# Nanobody variants against the phosphatase RsbX

The target is phosphoserine phosphatase RsbX from Bacillaceae.

Target sequence: MTVDPNTKLIQTHIYQEPKQGNVCCGDSYYVKETDDYFLCAVADGLGSGEQARAASVAVTDVAKAHHHLDVDEIISKCNKATRHTRGAAVAILKIDKKHNEFHYTNVGNIRFYLYSPEGKLTYPLPIQGFLSGKIQKFRTQTFPYDSGSKFLIHTDGLELKEIKSVFANSMNVDQLSTRLQAVIRSHNDDITYIAGHLPTA

Starting nanobody, numbered sequentially along the chain, as is the target: EVKLVESGGGLVQPGGSLRLSCAASGFTFKNSRMGWYRQTPGKQRDLVADISRLSRAVYGDSVKGRFTISRDNTKNTVYLQMNSLKPEDTAVYYCARKPNVFAKEPDYWGQGTQVTVSS

This is the structural model for those sequences.
Amino acid sequence: MTVDPNTKLIQTHIYQEPKQGNVCCGDSYYVKETDDYFLCAVADGLGSGEQARAASVAVTDVAKAHHHLDVDEIISKCNKATRHTRGAAVAILKIDKKHNEFHYTNVGNIRFYLYSPEGKLTYPLPIQGFLSGKIQKFRTQTFPYDSGSKFLIHTDGLELKEIKSVFANSMNVDQLSTRLQAVIRSHNDDITYIAGHLPTA
Amino acid sequence: EVKLVESGGGLVQPGGSLRLSCAASGFTFKNSRMGWYRQTPGKQRDLVADISRLSRAVYGDSVKGRFTISRDNTKNTVYLQMNSLKPEDTAVYYCARKPNVFAKEPDYWGQGTQVTVSS
């Protein structure tokens, strides 16, 4: 079997829209892929408009500057960076492409789902709170993945009822994103999601 | 103080087997990424096998299918099972720890154990 070089990359689709009536989105994200890992950071700034944006960008600027670090180190630096902001919810996902493992850390109401080709859904529970510069403990979860798995990370502006069905009926990231956008009924909040499809073997 | 102590090396005939052990202390072993490297005189240390905290393994091309890395978190020990040994596998074998999950290079090394594959 011949492998297309593009099939070795993690295929992603990113959607971000501000709350209806706002020009400025209070959410922010950062994505980086190297030969060894894939990093995804999503932040949801507290408040609205420019103040929320300032908080979320403080988080994703840290992720951009420090994407080579372990997720617990990154979130600790993000926490310090939010000290003079309203604060932010955060999720940081880092994929070890050599060992096929996800490393995940989160504070606040950002959701993450991993869906295997066999139909198994894995999702870490969100940890209550937000980053504000106050000393706090962070928890990193590590879990394996199979080739061809799909994932979704999203802010609470996206409301889903049938996530397992959405994954199961999507053959690729484009179909997944199309189905996700079809369930968006309103923009009562900032909406950010990153959908991904891991390379097949 | 981080300590890595290898054992199990020796002389073996081609086609034979050996099992190396590395006893670890001075750090939280279950959270660490561990590896086996080998070195022949005058050359750099080469990756033989690497194992994640979830026991998922990566192997050097020359040892795939013949060597198996494993870990026992209750004994703080990493193992290398070497089967179908060849003369070119002769080297000093080192246990190593990586400082964090995504580090490129180990930060601590054992003293090494000699493996000699000869008739």

All structures and binding effects described here come from computation, not from measurement.

## Design 1: R33I

The binder's Arg33, in CDR1, rests against target His99 and is replaced by isoleucine. Owing to R33I, the complex is predicted to strengthen greatly, and this design becomes the incumbent, the best so far and the base for the next mutation.

Ile33 makes no lasting contact with the target, while binder Val101 trades its contacts with target Asp70 for one with Asp96. These changes do not explain so large a gain, though a long, charged side chain may be costly to accommodate beside His99.

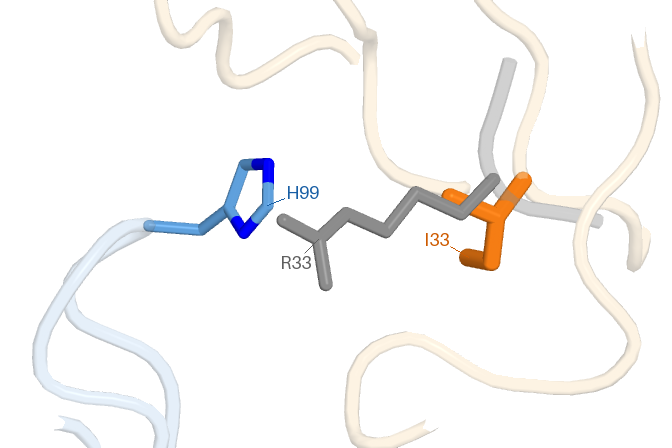
R33I beside target His99, with the old side chain in gray, the new one in orange and the target in blue. In every panel, a dashed line is a polar contact in that particular model; the text counts only contacts that most of the models share.

## Design 2: R56F

Arg56, in the binder's CDR2, hydrogen-bonds to the backbone of target His99, Asn100 and Tyr145 and lies against His99 and Pro144. My read on putting phenylalanine here is a large predicted loss in affinity, so Arg56 stays.

The variant cannot be placed reliably on the target. A phenyl ring has no hydrogen-bond donors, so it presumably cannot tie the two target loops together as arginine does.

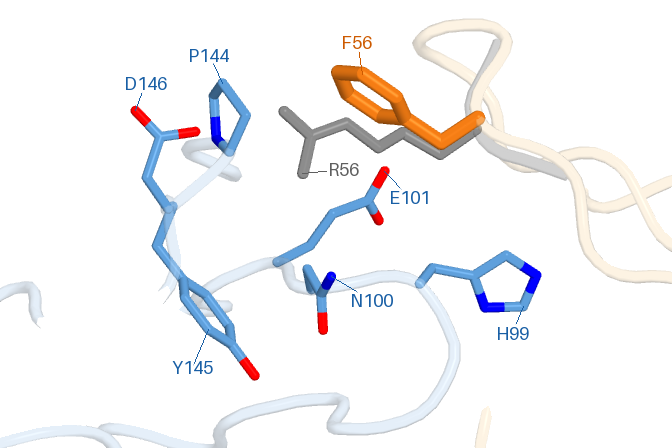
R56F laid onto the incumbent's pose, near target His99, Asn100, Pro144 and Tyr145.

## Design 3: D50G

Binder Asp50, in CDR2, forms a hydrogen bond with target His99. The D50G mutant is expected to bind far less avidly than the incumbent and is set aside.

No dependable binding geometry emerges. Glycine removes a partner for the histidine and may also loosen the strand that supports CDR2.

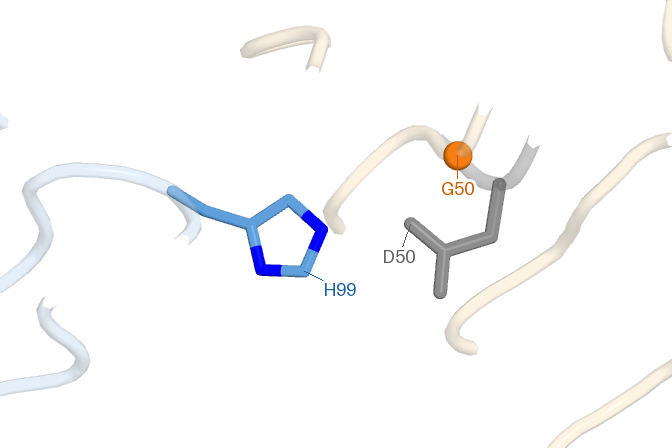
D50G next to target His99.

## Design 4: D50T and R53K

Threonine now replaces Asp50, the partner of target His99, and lysine replaces Arg53, a CDR2 residue that only grazes target Thr142. With both mutations, the modelled complex holds about as well as before, and neither is carried forward.

Thr50 keeps the hydrogen bond and Lys53 settles against Thr142, while binder Phe102 stops packing against target Asp70. Set beside the glycine result, this suggests that position 50 needs a hydrogen-bonding group more than a negative charge, although the two mutations could be offsetting each other.

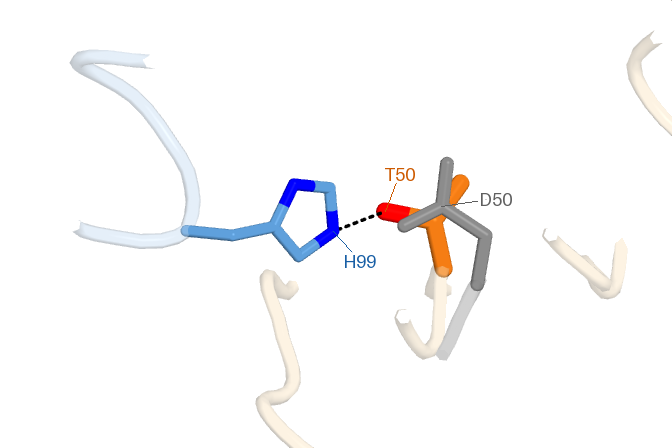
D50T next to target His99.

## Design 5: V58S

Val58, in CDR2, sits against target Lys98 and His99. On changing it to serine, my read is a gain in predicted affinity, and V58S joins R33I in the incumbent.

Ser58 touches the same two residues, and binder Phe102 loses its contact with target Ile95, so the contacts offer no clear reason. A small hydroxyl side chain may suit this polar loop better than a branched, hydrophobic one.

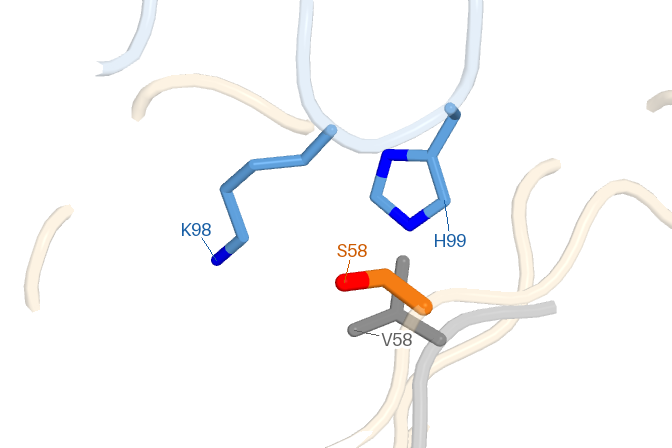
V58S against target Lys98 and His99.

## Design 6: A57L and F102T

Ala57, in CDR2, only brushes target Lys98 and His99, whereas Phe102, in CDR3, nestles among target Tyr37, Asp70, Lys94, Asp96 and His103. The mutant carrying A57L and F102T is predicted to bind much more weakly than the incumbent, which stands.

Its position on the target is uncertain. Threonine probably cannot fill the space the ring leaves, but the added bulk of Leu57 may share the blame.

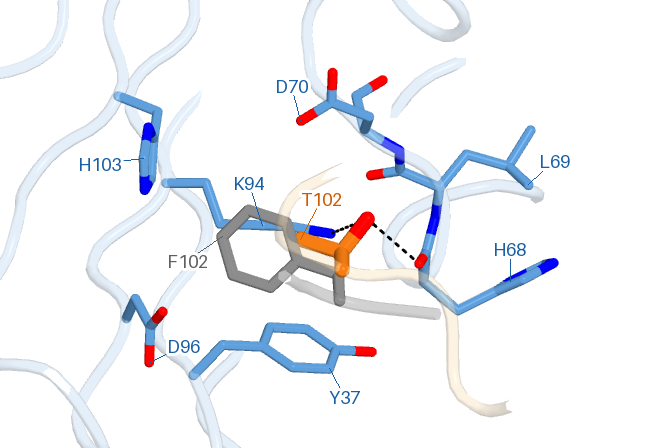
F102T among target Tyr37, Asp70, Lys94, Asp96 and His103.

## Design 7: N100Y

The binder's own Asn100, in CDR3, leans on target Asp70 and is changed to tyrosine. After N100Y, the predicted complex is about as stable as before, so the incumbent keeps its asparagine.

Tyr100 also leans on Asp70. The backbones of binder Val101 and Phe102 gain hydrogen bonds to that residue, while Val101 loses touch with target Asp96. The ring finds no new partner, and the rearrangement seems to be an even trade.

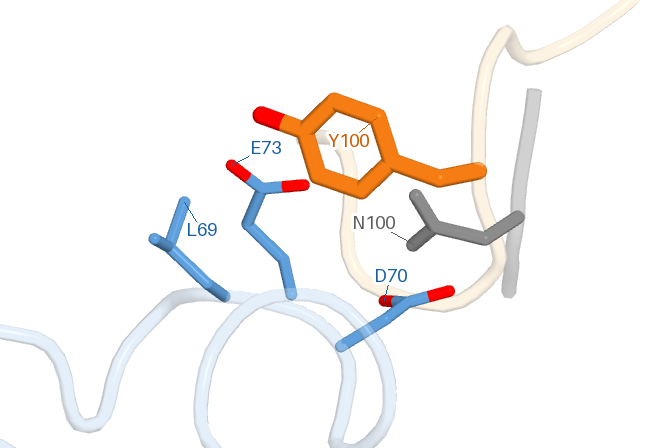
N100Y near target Leu69, Asp70 and Glu73.

## Design 8: S58W

Binder Ser58, which touches target Lys98 and His99, becomes tryptophan. Here I read the prediction as probably no real difference in affinity, and Ser58 is retained.

Trp58 contacts Lys98 alone. That so large a residue is tolerated suggests room to turn toward solvent, and it means that small size alone is unlikely to explain serine's advantage over valine.

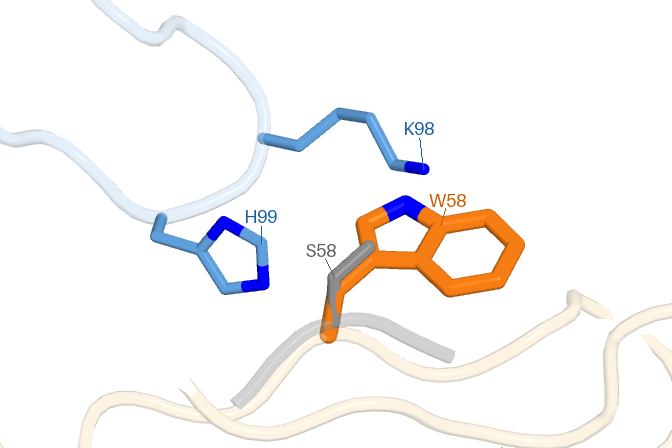
S58W beside target Lys98 and His99.

## Design 9: V101H

In CDR3, Val101 lies against target Asp96 and His103. The V101H mutant is expected to bind less avidly than the incumbent and is dropped.

Binder His101 keeps both contacts and adds a hydrogen bond to each, and its backbone and that of Phe102 bond to target Asp70. The contacts therefore do not account for the loss. Polar groups must shed water to pair at an interface, and these new bonds may not repay that cost.

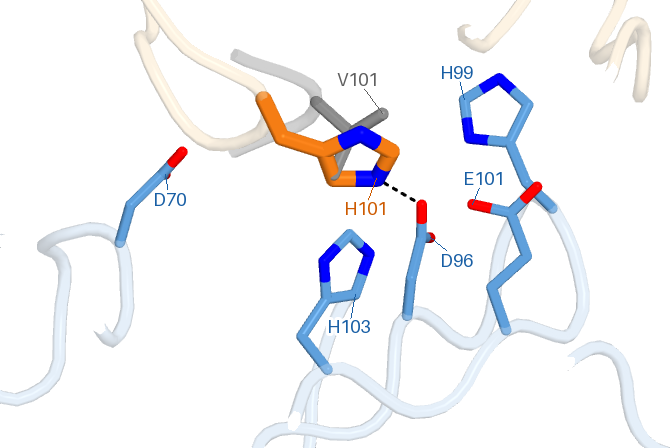
V101H with target Asp70, Asp96 and His103.

## Design 10: F102N

Asparagine replaces binder Phe102, the ring surrounded by target Tyr37, Asp70, Lys94, Asp96 and His103. Owing to F102N, the complex is predicted to weaken sharply, and phenylalanine stays.

The variant has no trustworthy docked arrangement. This time the mutation stands alone, so the loss belongs to position 102. A short amide probably cannot replace a broad nonpolar face against the target's rings and the hydrocarbon stretch of Lys94.

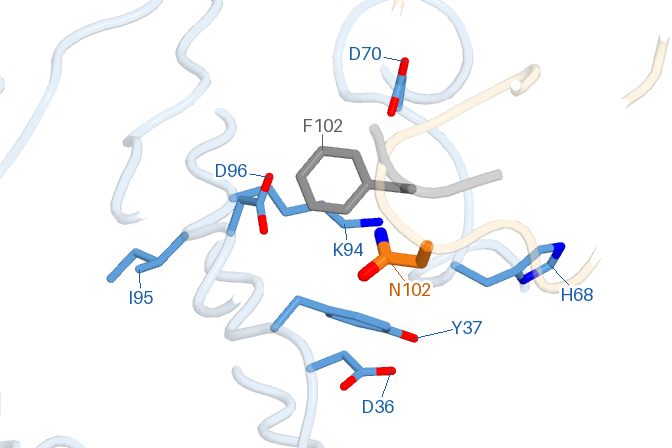
F102N among target Tyr37, Asp70, Lys94, Ile95 and Asp96.

## Design 11: I51R

Ile51, in CDR2, has only glancing contact with target His99. My read on arginine here is a steep fall in predicted affinity, leaving the incumbent unchanged.

No convincing bound structure results, which the loss of so faint a contact would hardly explain. This position usually points into a nanobody's core, where a long, charged side chain could distort CDR2.

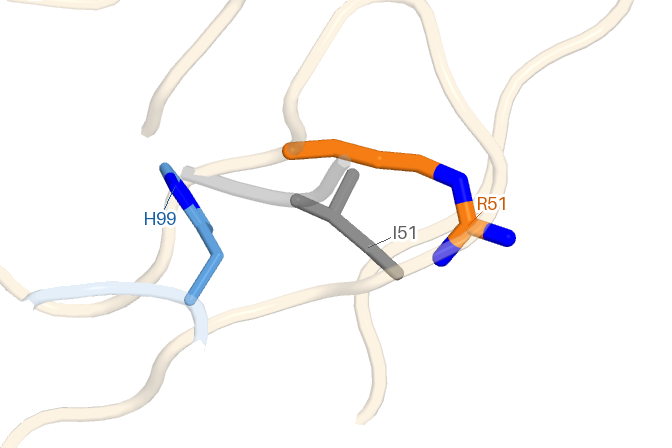
I51R near target His99.

## Design 12: I51V and N100R

Binder Ile51, at the fringe of target His99, becomes valine, and binder Asn100, against target Asp70, becomes arginine. This double mutant is predicted to bind more avidly than the incumbent and takes its place, with both mutations carried forward.

Val51 remains marginal to the interface. Arg100 keeps the Asp70 contact and reaches Glu73, on a target helix, to form a salt bridge. The backbones of binder Val101 and Phe102 bond to Asp70 as Val101 leaves target Asp96, but the same shift brings no gain with N100Y. The charge pairing is thus the likelier cause, although Val51 may contribute.

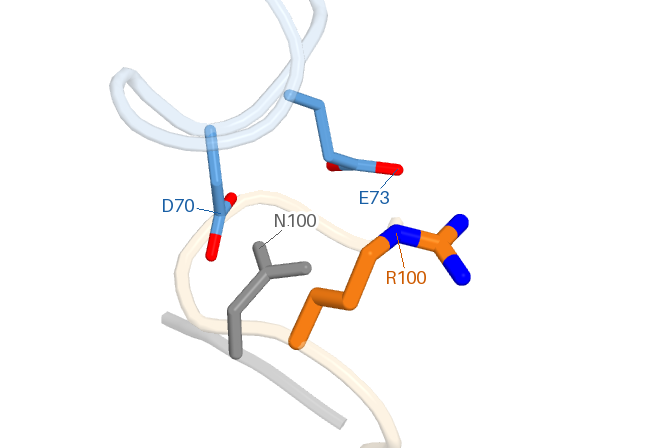
N100R with target Asp70 and Glu73.

## Design 13: V51Y and R56S

Tyrosine replaces Val51, which skims target His99. Serine replaces Arg56, which now bonds to the backbone of target His99 and Tyr145 and rests on Glu101 and Pro144. With this pair, the modelled complex weakens greatly, and neither is kept.

Tyr51 still only skims His99. Ser56 touches His99 and hydrogen-bonds to Glu101, but arginine's bonds to the target backbone are gone. That fits the R56F result, though tyrosine could also be crowding the binder's core.

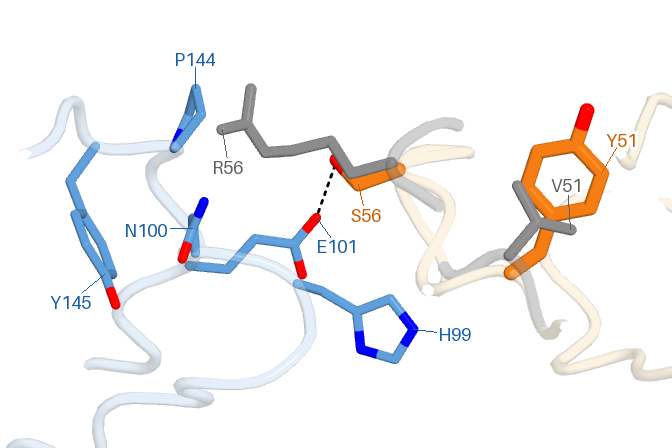
R56S and V51Y near target His99, Glu101, Pro144 and Tyr145.

## Design 14: R100H

Binder Arg100 touches target Asp70 and forms the salt bridge with Glu73. For histidine in its place, my read is a loss in computed affinity, so arginine remains.

His100 reaches only Asp70. Binder Val101 and Phe102 lose their backbone bonds to that residue, Val101 shifts from target His103 to Asp96, and Phe102 picks up target Ile95. Histidine is shorter and mostly uncharged, so this single mutation supports the idea that reach and positive charge matter here.

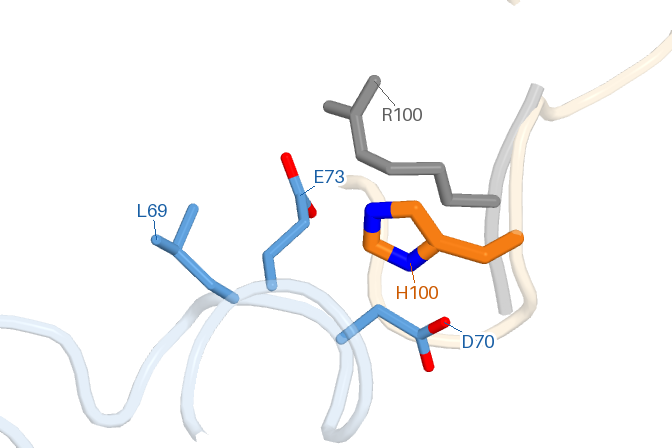
R100H near target Leu69, Asp70 and Glu73.

## Design 15: S52R

Ser52, in CDR2, sits against target His99 and hydrogen-bonds to target Glu101. The S52R mutant is expected to hold the target far less tightly than the incumbent does and is discarded.

Arg52 forms a salt bridge with target Asp96, bonds to His99 and touches both His99 and Glu101. However, binder Asp50 loses a salt bridge with target Lys98, and binder Leu54 comes away from Glu101. Arginine probably crowds a snug site, disturbing more than its own contacts are worth.

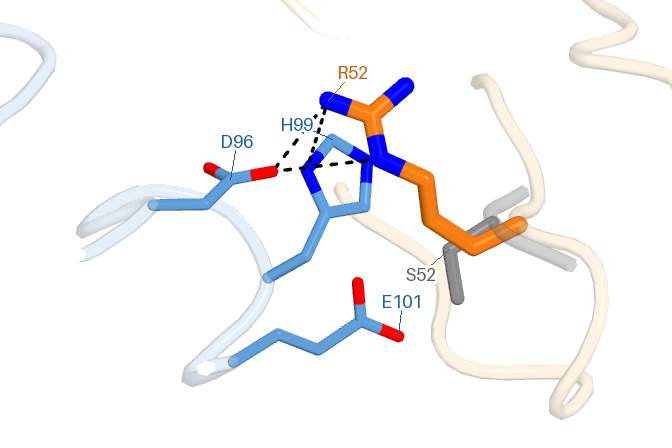
S52R among target Asp96, His99 and Glu101.

## Design 16: N31S

Asn31, in CDR1, has no persistent contact with the target and is changed to serine. With N31S, the complex is predicted to stay much as it is, and the mutation is not adopted.

Ser31 likewise finds no partner, as one might expect when small polar residues are exchanged away from the interface.

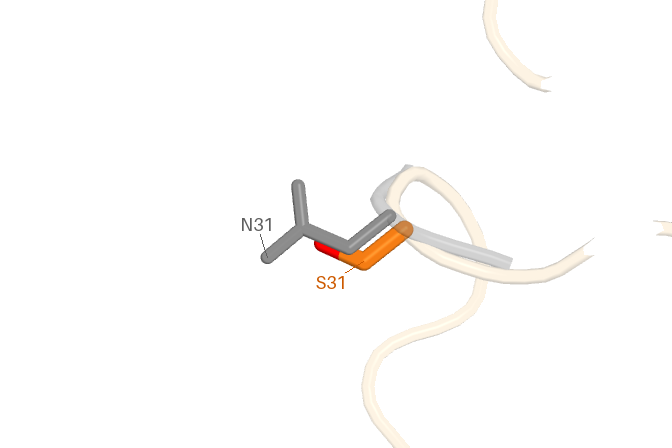
N31S, with no target residue close enough to be drawn.

## Design 17: S58T

Threonine adds a methyl group to binder Ser58, beside target Lys98 and His99. My read on S58T is a drop in predicted affinity, so serine stays.

Thr58 touches the same residues, leaving the contacts uninformative. Threonine and valine both branch at the beta carbon and fare worse than serine, whereas tryptophan branches farther out and matches it. Bulk close to the backbone may be the problem.

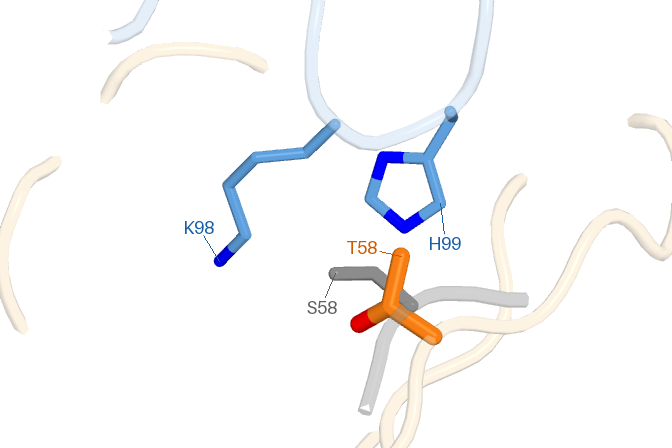
S58T against target Lys98 and His99.

## The best design: R33I, I51V, V58S and N100R

Design 12 is the best overall. It is predicted to bind far better than the starting nanobody, with a confidently modelled interface.

Final sequence: EVKLVESGGGLVQPGGSLRLSCAASGFTFKNSIMGWYRQTPGKQRDLVADVSRLSRASYGDSVKGRFTISRDNTKNTVYLQMNSLKPEDTAVYYCARKPRVFAKEPDYWGQGTQVTVSS

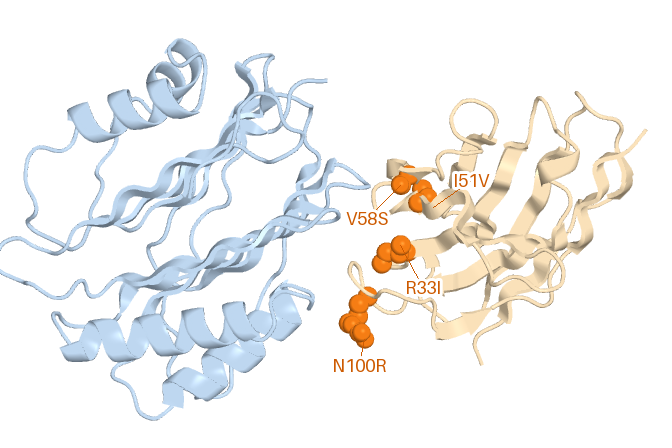
The whole final complex, with the target in pale blue, the binder in pale orange and the side chains that differ from the start as orange spheres.

## What RsbX wants from a binder

The predictions favor an interface carried by CDR2 and CDR3. In CDR3, they favor phenylalanine at 102 against target Tyr37, Lys94 and His103, compact nonpolar valine over histidine at 101, and a long, positive side chain at 100 to reach target Glu73.

In CDR2, they favor polar residues around the target's Lys98 and His99 loop: a hydrogen-bonding group at 50, a small serine at 52, and arginine at 56 to bond with the target backbone. Binder Arg53 and Leu54 add contacts with target Thr142. Position 58 does best without beta branching, and position 51 with a modest aliphatic residue. In CDR1, isoleucine is much preferred to arginine at 33.

The predictions argue against removing the binder's ring at 102 or its arginine at 56, placing glycine at 50, or putting arginine at 51 or 52. They also caution against judging a mutation by its new bonds alone, since a variant can gain hydrogen bonds or a salt bridge and still lose predicted affinity.